# Side-chain swaps in a minibinder against a putative gamma-glutamylcyclotransferase

The target was a putative bacterial gamma-glutamylcyclotransferase.

Target sequence: MSEATTRSSGKVEVAHLFVYGTLTDKPRLYKIAGKSFPTSPACLKDFKKLASRFGYPYIIPEKGSVVEGLLIRNIDEQSLERIDRYEDEGRLYYRKEIQVVSAGEEIRCETYVGNPKFLDPRH

Starting binder sequence: SLLDDMMDLIRSSKEFMDPEERARFERRLRRFMRRVRRIRRAIGDEEAYEEALAEEYRELLRDFPTRN

Predicted structure:
């Protein structure tokens, strides 16, 4: 009888976020999320950052463009819920899966993309 | 409406301010609302009104950055 070794990480619901606006400020990130996280510089390829008429930054797909920002790692579910409220997720922004480059490594994470109805005046 | 959307964003932004920040923001917000009422009375063209409103909102956010 062979014994299968099963190890649970205990981390079922962690997220990684790429941010490109106010949450790149670490004191603000701490204030909003309630704790600190590992962060590193990162870039998002084939997107362009724009300023909305309200002054909020948003991103759109654009081949050849790059958005510079911050990768925030190991975000627990409660902290992510707080960040979603700060971003007005589901109305002002939507959280979407993407890949970024950090320290030469491609990393799957999420980012906030703007709702075109609010943030892109051309809509 | 654009103003309704702005007011919703303003209300939710207060949730993330400490009491000192909120007090400063409330004072600035009263000025913002006075200016908006003047703009509404002075500008009949809807497109021009909305541009003036957006400029006032951007000024508010310069002192109180919120959201992404």
């Amino acid at each position: 009888m062979s014994e299968a070794t099963t190890r649970s990480s205990g981390k079922v619901e962690v997220a990684h976020l790429f941010v490109y606006g106010t949450l790149t400020d670490k004191p603000r990130l701490y204030k909003i999320a309630g704790k600190s996280f590992p962060t590193s510089p990162a870039c998002l390829k084939d997107f362009k950052k724009l300023a909305s008429r309200f002054g909020y930054p948003y991103i759109i797909p654009e081949k050849g463009s790059v958005v510079e920002g911050l990768l925030i790692r190991n975000i627990d579910e409660q902290s992510l819920e707080r960040i979603d409220r700060y971003e007005d997720e589901g109305r002002l922004y939507y959280r979407k899966e993407i890949q970024v480059v950090s320290a030469g490594e491609e990393i799957r994470c999420e980012t906030y993309v703007g709702n075109p109805k609010f943030l892109d005046p051309r809509h | 409406s654009l103003l309704d959307d702005m007011m919703d964003l303003i209300r939710s932004s207060k949730e993330f301010m400490d009491p000192e920040e909120r007090a400063r923001f409330e004072r600035r917000l009263r000025r913002f609302m006075r200016r908006v009422r003047r703009i509404r009375r002075a500008i009949g063209d809807e497109e021009a009104y909305e541009e003036a409103l957006a400029e006032e909102y951007r000024e508010l956010l310069r002192d109180f950055p919120t959201r992404n």

Every structure and binding effect described here was computed, not measured.

## 1. Phenylalanine 16 to valine

With phenylalanine 16 changed to valine, the modelled complex seemed far more loosely bound than the starting design, which remained the baseline. From the binder's first helix, Phe16 had rested against the target's Ile32, Arg85 and Tyr86. The valine design had no reliable pose to inspect, but a short, branched side chain probably could not cover that surface.

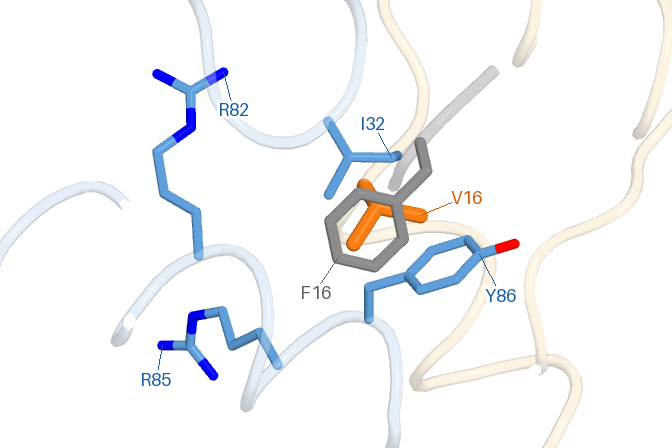
Phenylalanine 16 to valine near Ile32, Arg82, Arg85 and Tyr86, with the old side chain gray, the new one orange and target residues blue. These views use one predicted model apiece and draw its polar contacts as dashes; a bond that most other predictions lack is treated as absent in the text.

## 2. Leucine 61 to methionine

When the binder carried leucine 61 to methionine, its predicted affinity held about steady, and the swap was not kept. Leu61, in the third helix, had leaned on the target's Tyr56, whereas methionine made no consistent contact. That packing was apparently dispensable, at least with a flexible hydrophobic replacement.

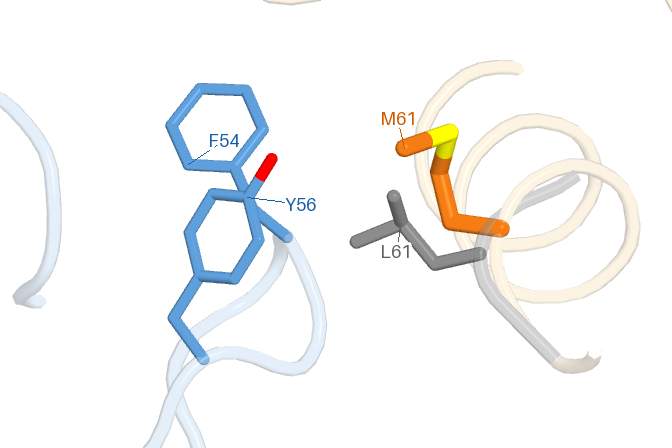
Leucine 61 to methionine beside the target's Phe54 and Tyr56.

## 3. Alanine 54 to serine

Put simply, alanine 54 to serine left the binder sticking much as before in the prediction, so alanine stayed. At this third-helix position, both small side chains only grazed the target's Arg53. Elsewhere, binder Pro65 gained packing against target Arg28 and binder Asn68 hydrogen-bonded to the backbone of target Pro57, to no evident benefit.

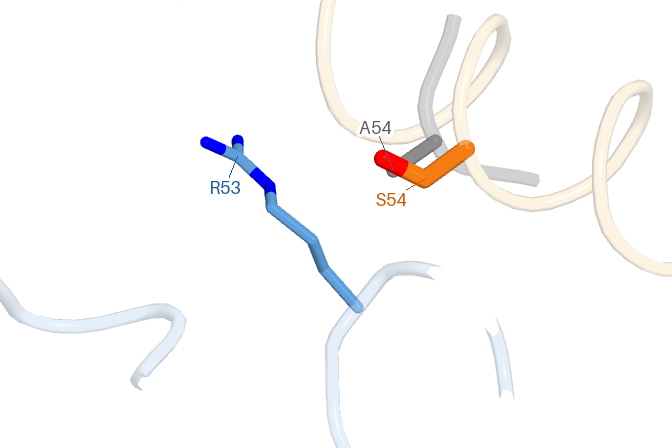
Alanine 54 to serine next to the target's Arg53.

## 4. Methionine 6 to lysine

The methionine 6 to lysine variant was expected to bind far more weakly than the baseline and was dropped. Met6, in the first helix, had lain against the target's Phe54, and the lysine design could not be placed with confidence. Lysine is similarly long and flexible, so the likely trouble was bringing a charge into a hydrophobic contact.

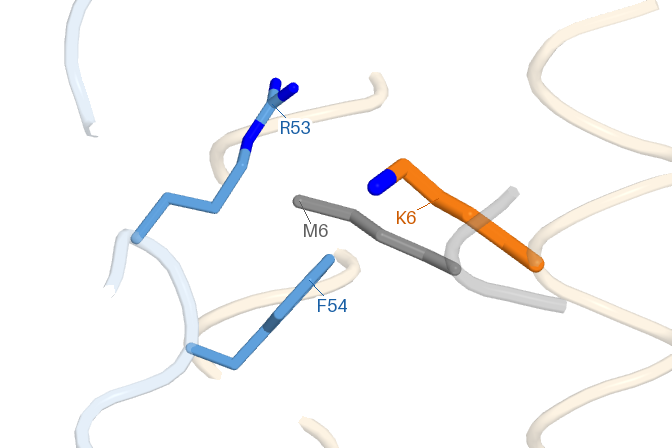
Methionine 6 to lysine near the target's Arg53 and Phe54.

## 5. Arginine 67 to tryptophan

Arginine 67 to tryptophan impaired predicted binding and was set aside. In the binder's C-terminal tail, Arg67 had packed against target Tyr56, hydrogen-bonded through its backbone to Thr22 and Tyr86, and reached the Tyr86 backbone with its side chain. Tryptophan preserved all this and added packing against the target's Glu87 and Leu92. The contacts did not explain the decline, though losing a positive charge near acidic Glu87 and Asp88 may have mattered.

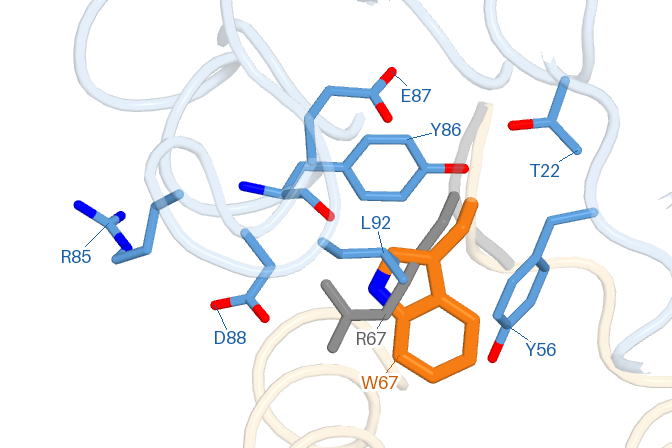
Arginine 67 to tryptophan among the target's Thr22, Tyr56, Tyr86, Glu87, Asp88 and Leu92.

## 6. Tyrosine 57 to histidine

Following tyrosine 57 to histidine, the target was predicted to be bound better, and this design became the baseline. Tyr57, in the third helix, had packed against the target's Phe54 and Tyr56 and hydrogen-bonded to Tyr56. Histidine kept the packing but bonded to the Phe54 backbone instead, suggesting that its compact ring put a polar nitrogen in a useful place. Binder Leu2 and Met6 also reached target Phe118, and Met6 met Tyr56.

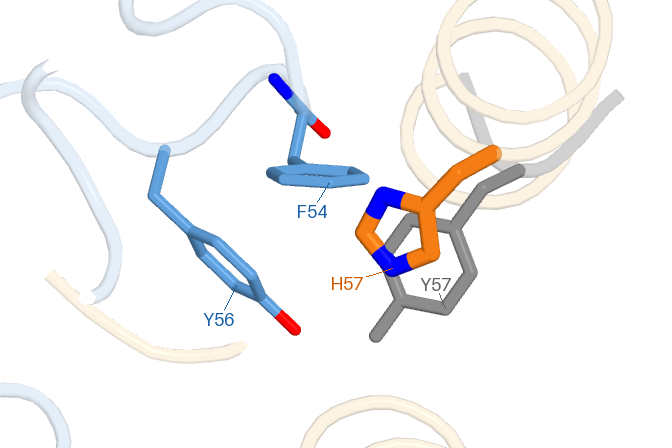
Tyrosine 57 to histidine against the target's Phe54 and Tyr56.

## 7. Arginine 67 to lysine

With arginine 67 changed to lysine, the computed complex seemed much looser than the His57 baseline, so arginine stayed. Lysine retained the hydrogen bonds to the target's Thr22 and Tyr86 and the packing against Tyr56 and Leu92, while binder Leu2 and Met6 lost their newly gained contacts. Little changed locally to account for so large a drop. Since neither tryptophan nor lysine could stand in, arginine's flat, charged guanidinium group may have been the important feature.

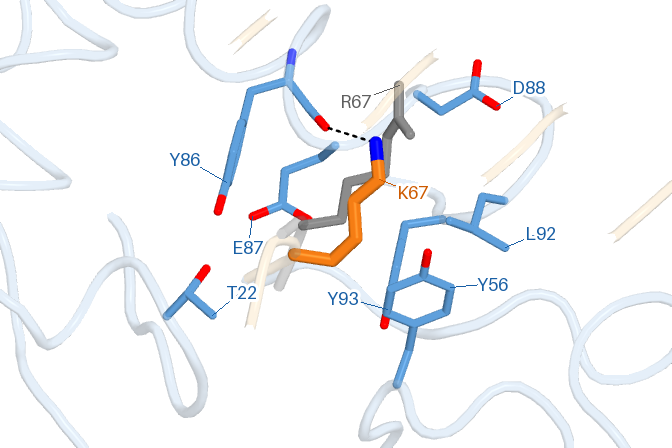
Arginine 67 to lysine amid the target's Thr22, Tyr56, Tyr86, Glu87, Asp88 and Leu92.

## 8. Histidine 57 to valine

Once the binder carried histidine 57 to valine, its predicted affinity fell sharply, and histidine was retained. Valine merely brushed the target's Arg53 and Phe54, giving up the backbone hydrogen bond and the packing against Tyr56. The first helix also changed partners: binder Met6 left target Phe54, while Asp5 and Leu9 met it. Valine was probably too short and too nonpolar to do histidine's job.

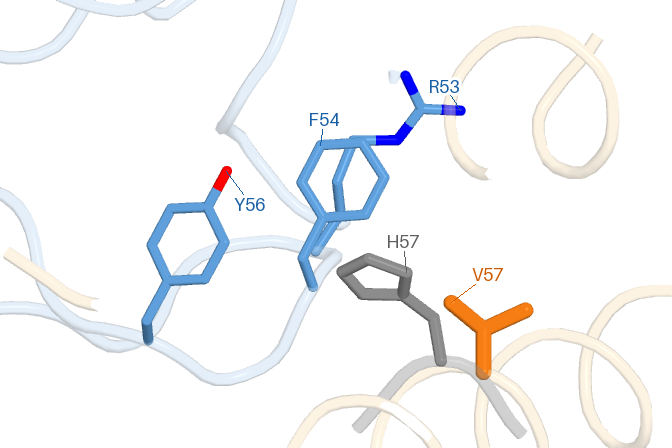
Histidine 57 to valine near the target's Arg53, Phe54 and Tyr56.

## 9. Leucine 9 to phenylalanine

Leucine 9 to phenylalanine made the binder stick far less tightly in the model and was discarded. From the first helix, Leu9 had nestled against the target's Asp88, Arg91, Leu92 and Phe118. Phenylalanine left Asp88, kept the rest and reached the target's Phe54 and Tyr56. The larger, rigid ring may have crowded a space that already suited leucine.

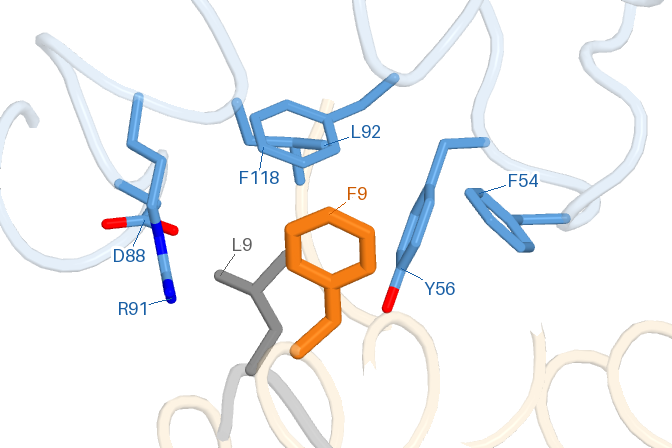
Leucine 9 to phenylalanine among the target's Phe54, Tyr56, Asp88, Arg91, Leu92 and Phe118.

## 10. Arginine 58 to phenylalanine

The arginine 58 to phenylalanine variant showed much weaker predicted binding than the baseline and went no further. Arg58, in the third helix, had run along the target's Arg53, Phe54 and Gly55 and hydrogen-bonded to the Arg53 backbone. No trustworthy pose emerged for phenylalanine. Its ring cannot donate that bond, which plausibly made it a poor partner for exposed main chain.

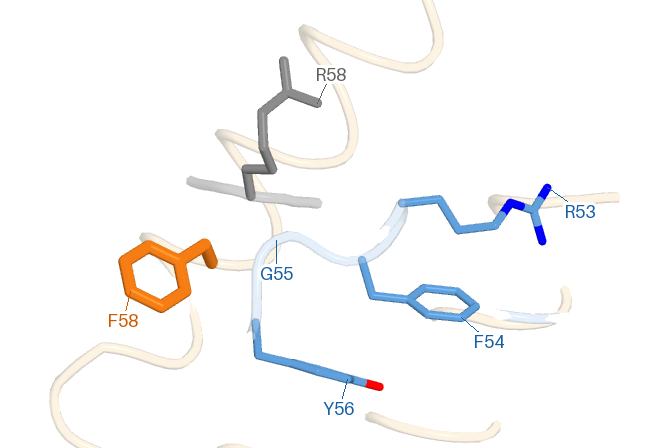
Arginine 58 to phenylalanine alongside the target's Arg53, Phe54, Gly55 and Tyr56.

## 11. Leucine 61 to tyrosine

Leucine 61 to tyrosine severely impaired computed binding, so leucine stayed. Binder Leu61 had sat against the target's Gly55 and Tyr56, but tyrosine found no stable contact. Salt bridges from binder Asp18 to target Lys31 and binder Glu21 to target Arg28 did not compensate. Methionine had also lost contact here at no apparent cost, so tyrosine's bulk and rigidity were the likelier problem.

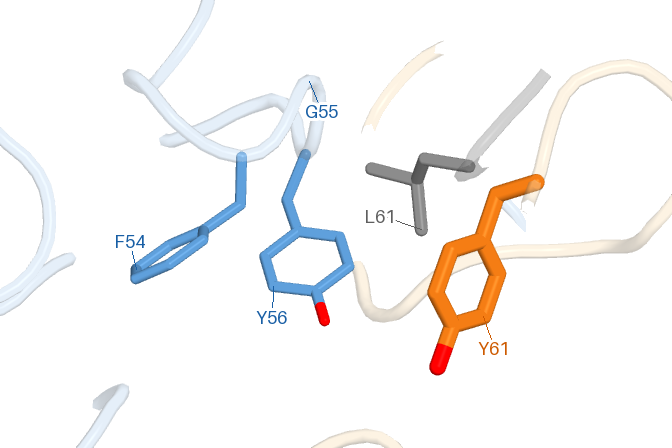
Leucine 61 to tyrosine near the target's Phe54, Gly55 and Tyr56.

## 12. Alanine 54 to glutamate

Following alanine 54 to glutamate, the target was expected to be bound worse than by the baseline, and the swap was rejected. In that baseline, Ala54 had touched the target's Arg53 and Phe54. Glutamate formed salt bridges with the target's Arg53 and Arg122 but no longer packed against Phe54. Surface salt bridges often repay little of the cost of stripping water from a charge, which may have been the case here.

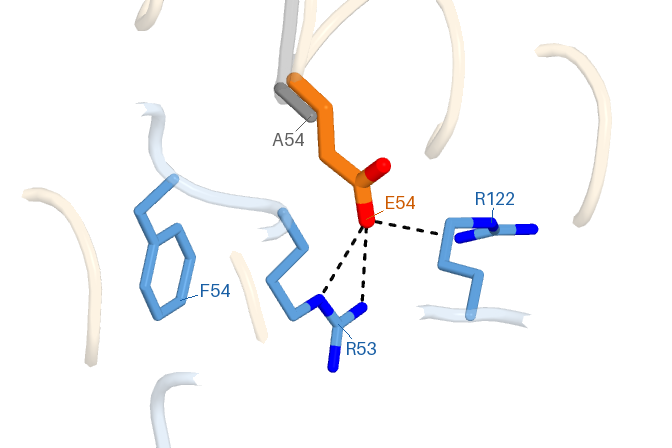
Alanine 54 to glutamate with the target's Arg53, Phe54 and Arg122.

## 13. Phenylalanine 16 to tyrosine

With phenylalanine 16 changed to tyrosine, the predicted complex seemed far less tightly bound, and the baseline stood. Phe16 had packed against the target's Ile32, Arg85 and Tyr86, with its backbone hydrogen-bonded to Lys31. Adding just a hydroxyl left the binder without a dependable pose. Taken with valine, this suggested a snug site that needed a full ring but could not accommodate a polar tip.

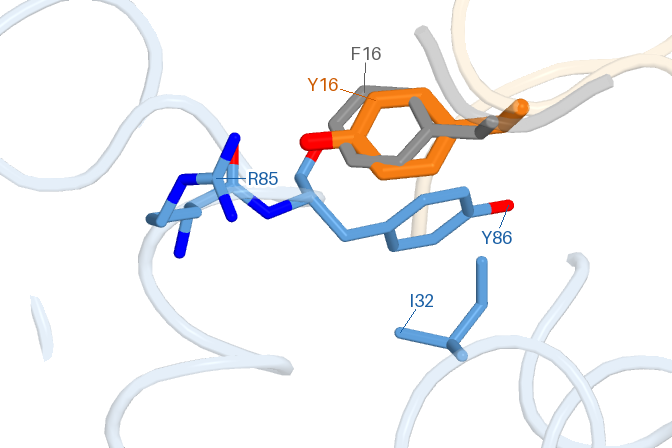
Phenylalanine 16 to tyrosine beside the target's Ile32, Arg85 and Tyr86.

## 14. Asparagine 68 to leucine

When the binder carried asparagine 68 to leucine, its computed affinity fell, so asparagine was kept. This last residue of the tail had hydrogen-bonded through its side chain to the target's Tyr20 and Gly21, and through its backbone to Gly21, Thr22 and Glu87. Leucine held the backbone bonds and extended the packing from the target's Tyr20, Pro57 and Tyr93 to Glu87 and Tyr112. That packing apparently did not repay the lost side-chain bonds.

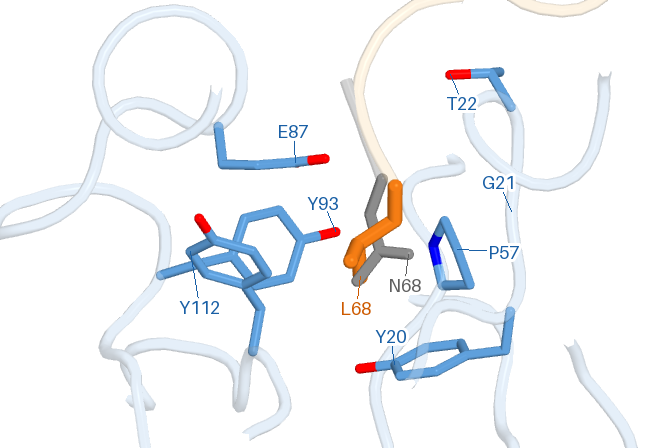
Asparagine 68 to leucine among the target's Tyr20, Gly21, Thr22, Pro57, Glu87, Tyr93 and Tyr112.

## 15. Proline 65 to alanine

In short, proline 65 to alanine was predicted to make the binder stick much less tightly, and it was not adopted. The backbone of binder Pro65 had hydrogen-bonded to target Arg28, whereas alanine only skimmed Arg28 and Tyr86. Alanine has the same backbone carbonyl, so proline's contribution was probably conformational, its ring holding the tail in position.

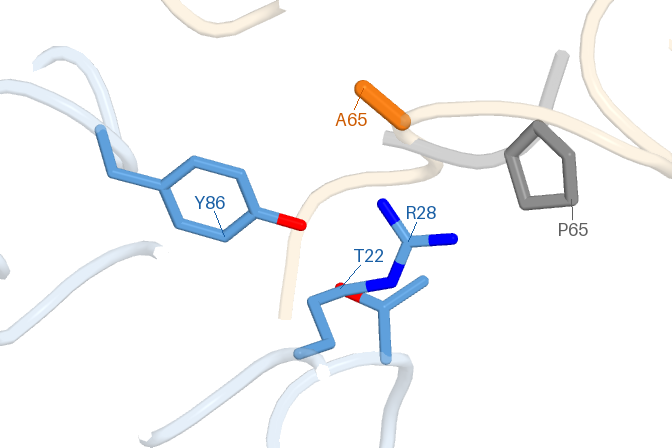
Proline 65 to alanine near the target's Thr22, Arg28 and Tyr86.

## 16. Histidine 57 to phenylalanine

The histidine 57 to phenylalanine variant was predicted to bind far more weakly than the baseline, which kept its histidine. Phenylalanine still packed against the target's Phe54 but lost both the hydrogen bond to its backbone and the contact with Tyr56. A ring alone was seemingly not enough. Tyrosine and histidine had each offered a hydrogen bond here, which valine and phenylalanine side chains could not.

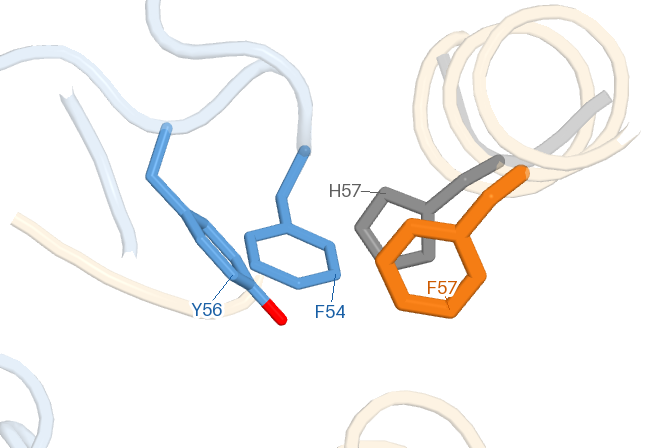
Histidine 57 to phenylalanine against the target's Phe54 and Tyr56.

## 17. Alanine 54 to phenylalanine

Alanine 54 to phenylalanine improved predicted binding and joined His57 in the baseline. The new ring met the same target residues as alanine, Arg53 and Phe54, but presumably covered more of them, since aromatic faces pair well with both arginine and other rings. Binder Leu9 also reached target Phe54. Binder Leu2 and Met6 lost the contacts gained with His57, as they had in many weaker designs, so those losses alone were unlikely to explain the earlier declines.

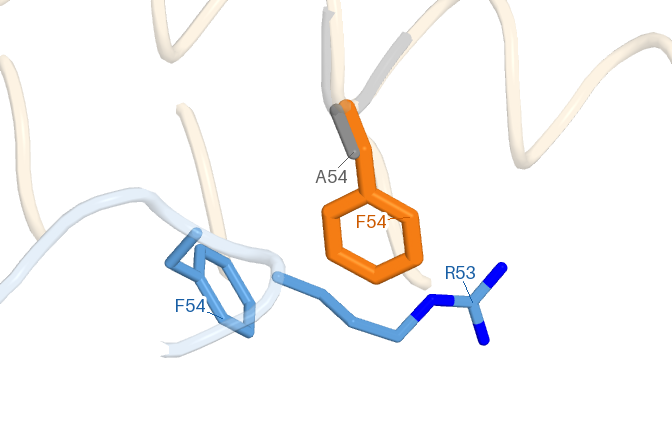
Alanine 54 to phenylalanine beside the target's Arg53 and Phe54.

## 18. Asparagine 68 to methionine

Following asparagine 68 to methionine, the target was bound about as well as by the new baseline in the model, and asparagine remained. Methionine gave up the hydrogen bond to the target's Tyr20, kept the backbone bonds, and spread its packing beyond Tyr20 and Tyr93 to Val19, Pro57, Glu87 and Tyr112. Its unbranched chain may have fitted well enough to offset the lost bond where leucine had not, although the two were tried on different baselines.

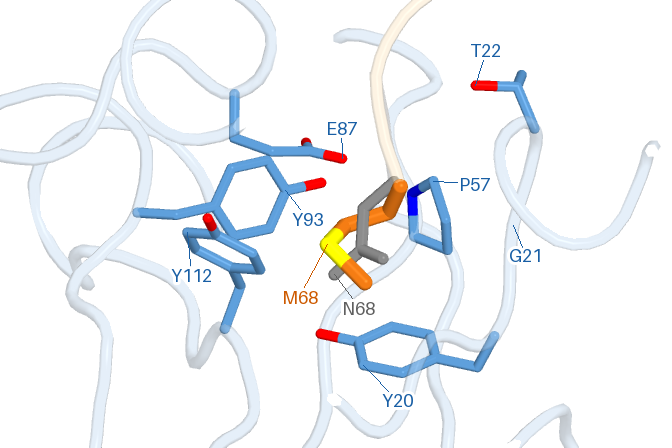
Asparagine 68 to methionine amid the target's Tyr20, Gly21, Thr22, Pro57, Glu87, Tyr93 and Tyr112.

## 19. Serine 13 to glutamate

With serine 13 changed to glutamate, the modelled complex seemed more loosely bound, and the swap was left out. Ser13, in the first helix, had made no lasting contact, while glutamate hydrogen-bonded to the target's Tyr56. Placing a charge beside this ring, already flanked by binder His57, Leu61 and Arg67, may have cost more than the bond returned.

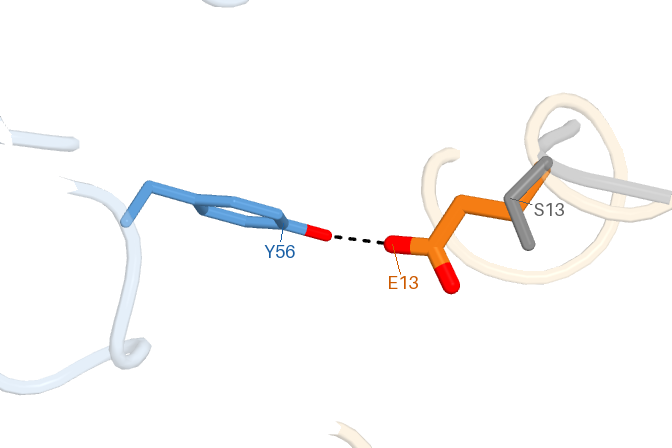
Serine 13 to glutamate next to the target's Tyr56.

## The final design and the target's preferences

The best design was design 17, combining tyrosine 57 to histidine with alanine 54 to phenylalanine. It was predicted to bind far better than the starting binder, with a confidently modelled interface.

Final binder sequence: SLLDDMMDLIRSSKEFMDPEERARFERRLRRFMRRVRRIRRAIGDEEAYEEALFEEHRELLRDFPTRN

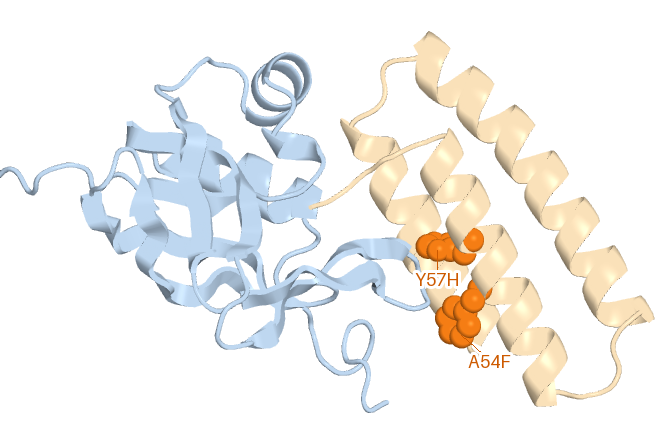
The whole final complex, with the target pale blue, the binder pale orange and the side chains that differ from the start as orange spheres.

The predictions favored a mix of packing and backbone hydrogen bonds along the target's Arg53 to Tyr56. On the binder's third helix, that meant an aromatic ring at 54, a compact hydrogen-bonding ring at 57, arginine at 58 and leucine or methionine at 61. The first helix did best with close-fitting nonpolar side chains: Met6 on target Phe54, Leu9 against target Leu92 and Phe118, and Phe16 against target Ile32, Arg85 and Tyr86.

In the binder's tail, the predictions favored proline at 65, arginine at 67 and asparagine or methionine at 68, with the backbone hydrogen-bonded to the target's Gly21, Thr22, Arg28, Tyr86 and Glu87. Salt bridges from binder Glu15, Glu21 and Glu51 to target Arg85, Lys31 and Arg53, respectively, were present but untested.

The computed results argued against lysine at binder position 6, glutamate at 13 or 54, bulky rings at 9 or 61, a smaller or hydroxylated side chain at 16, and purely nonpolar ones at 57 or 58. Extra contacts alone were a poor guide, since several swaps added them and still lowered predicted affinity.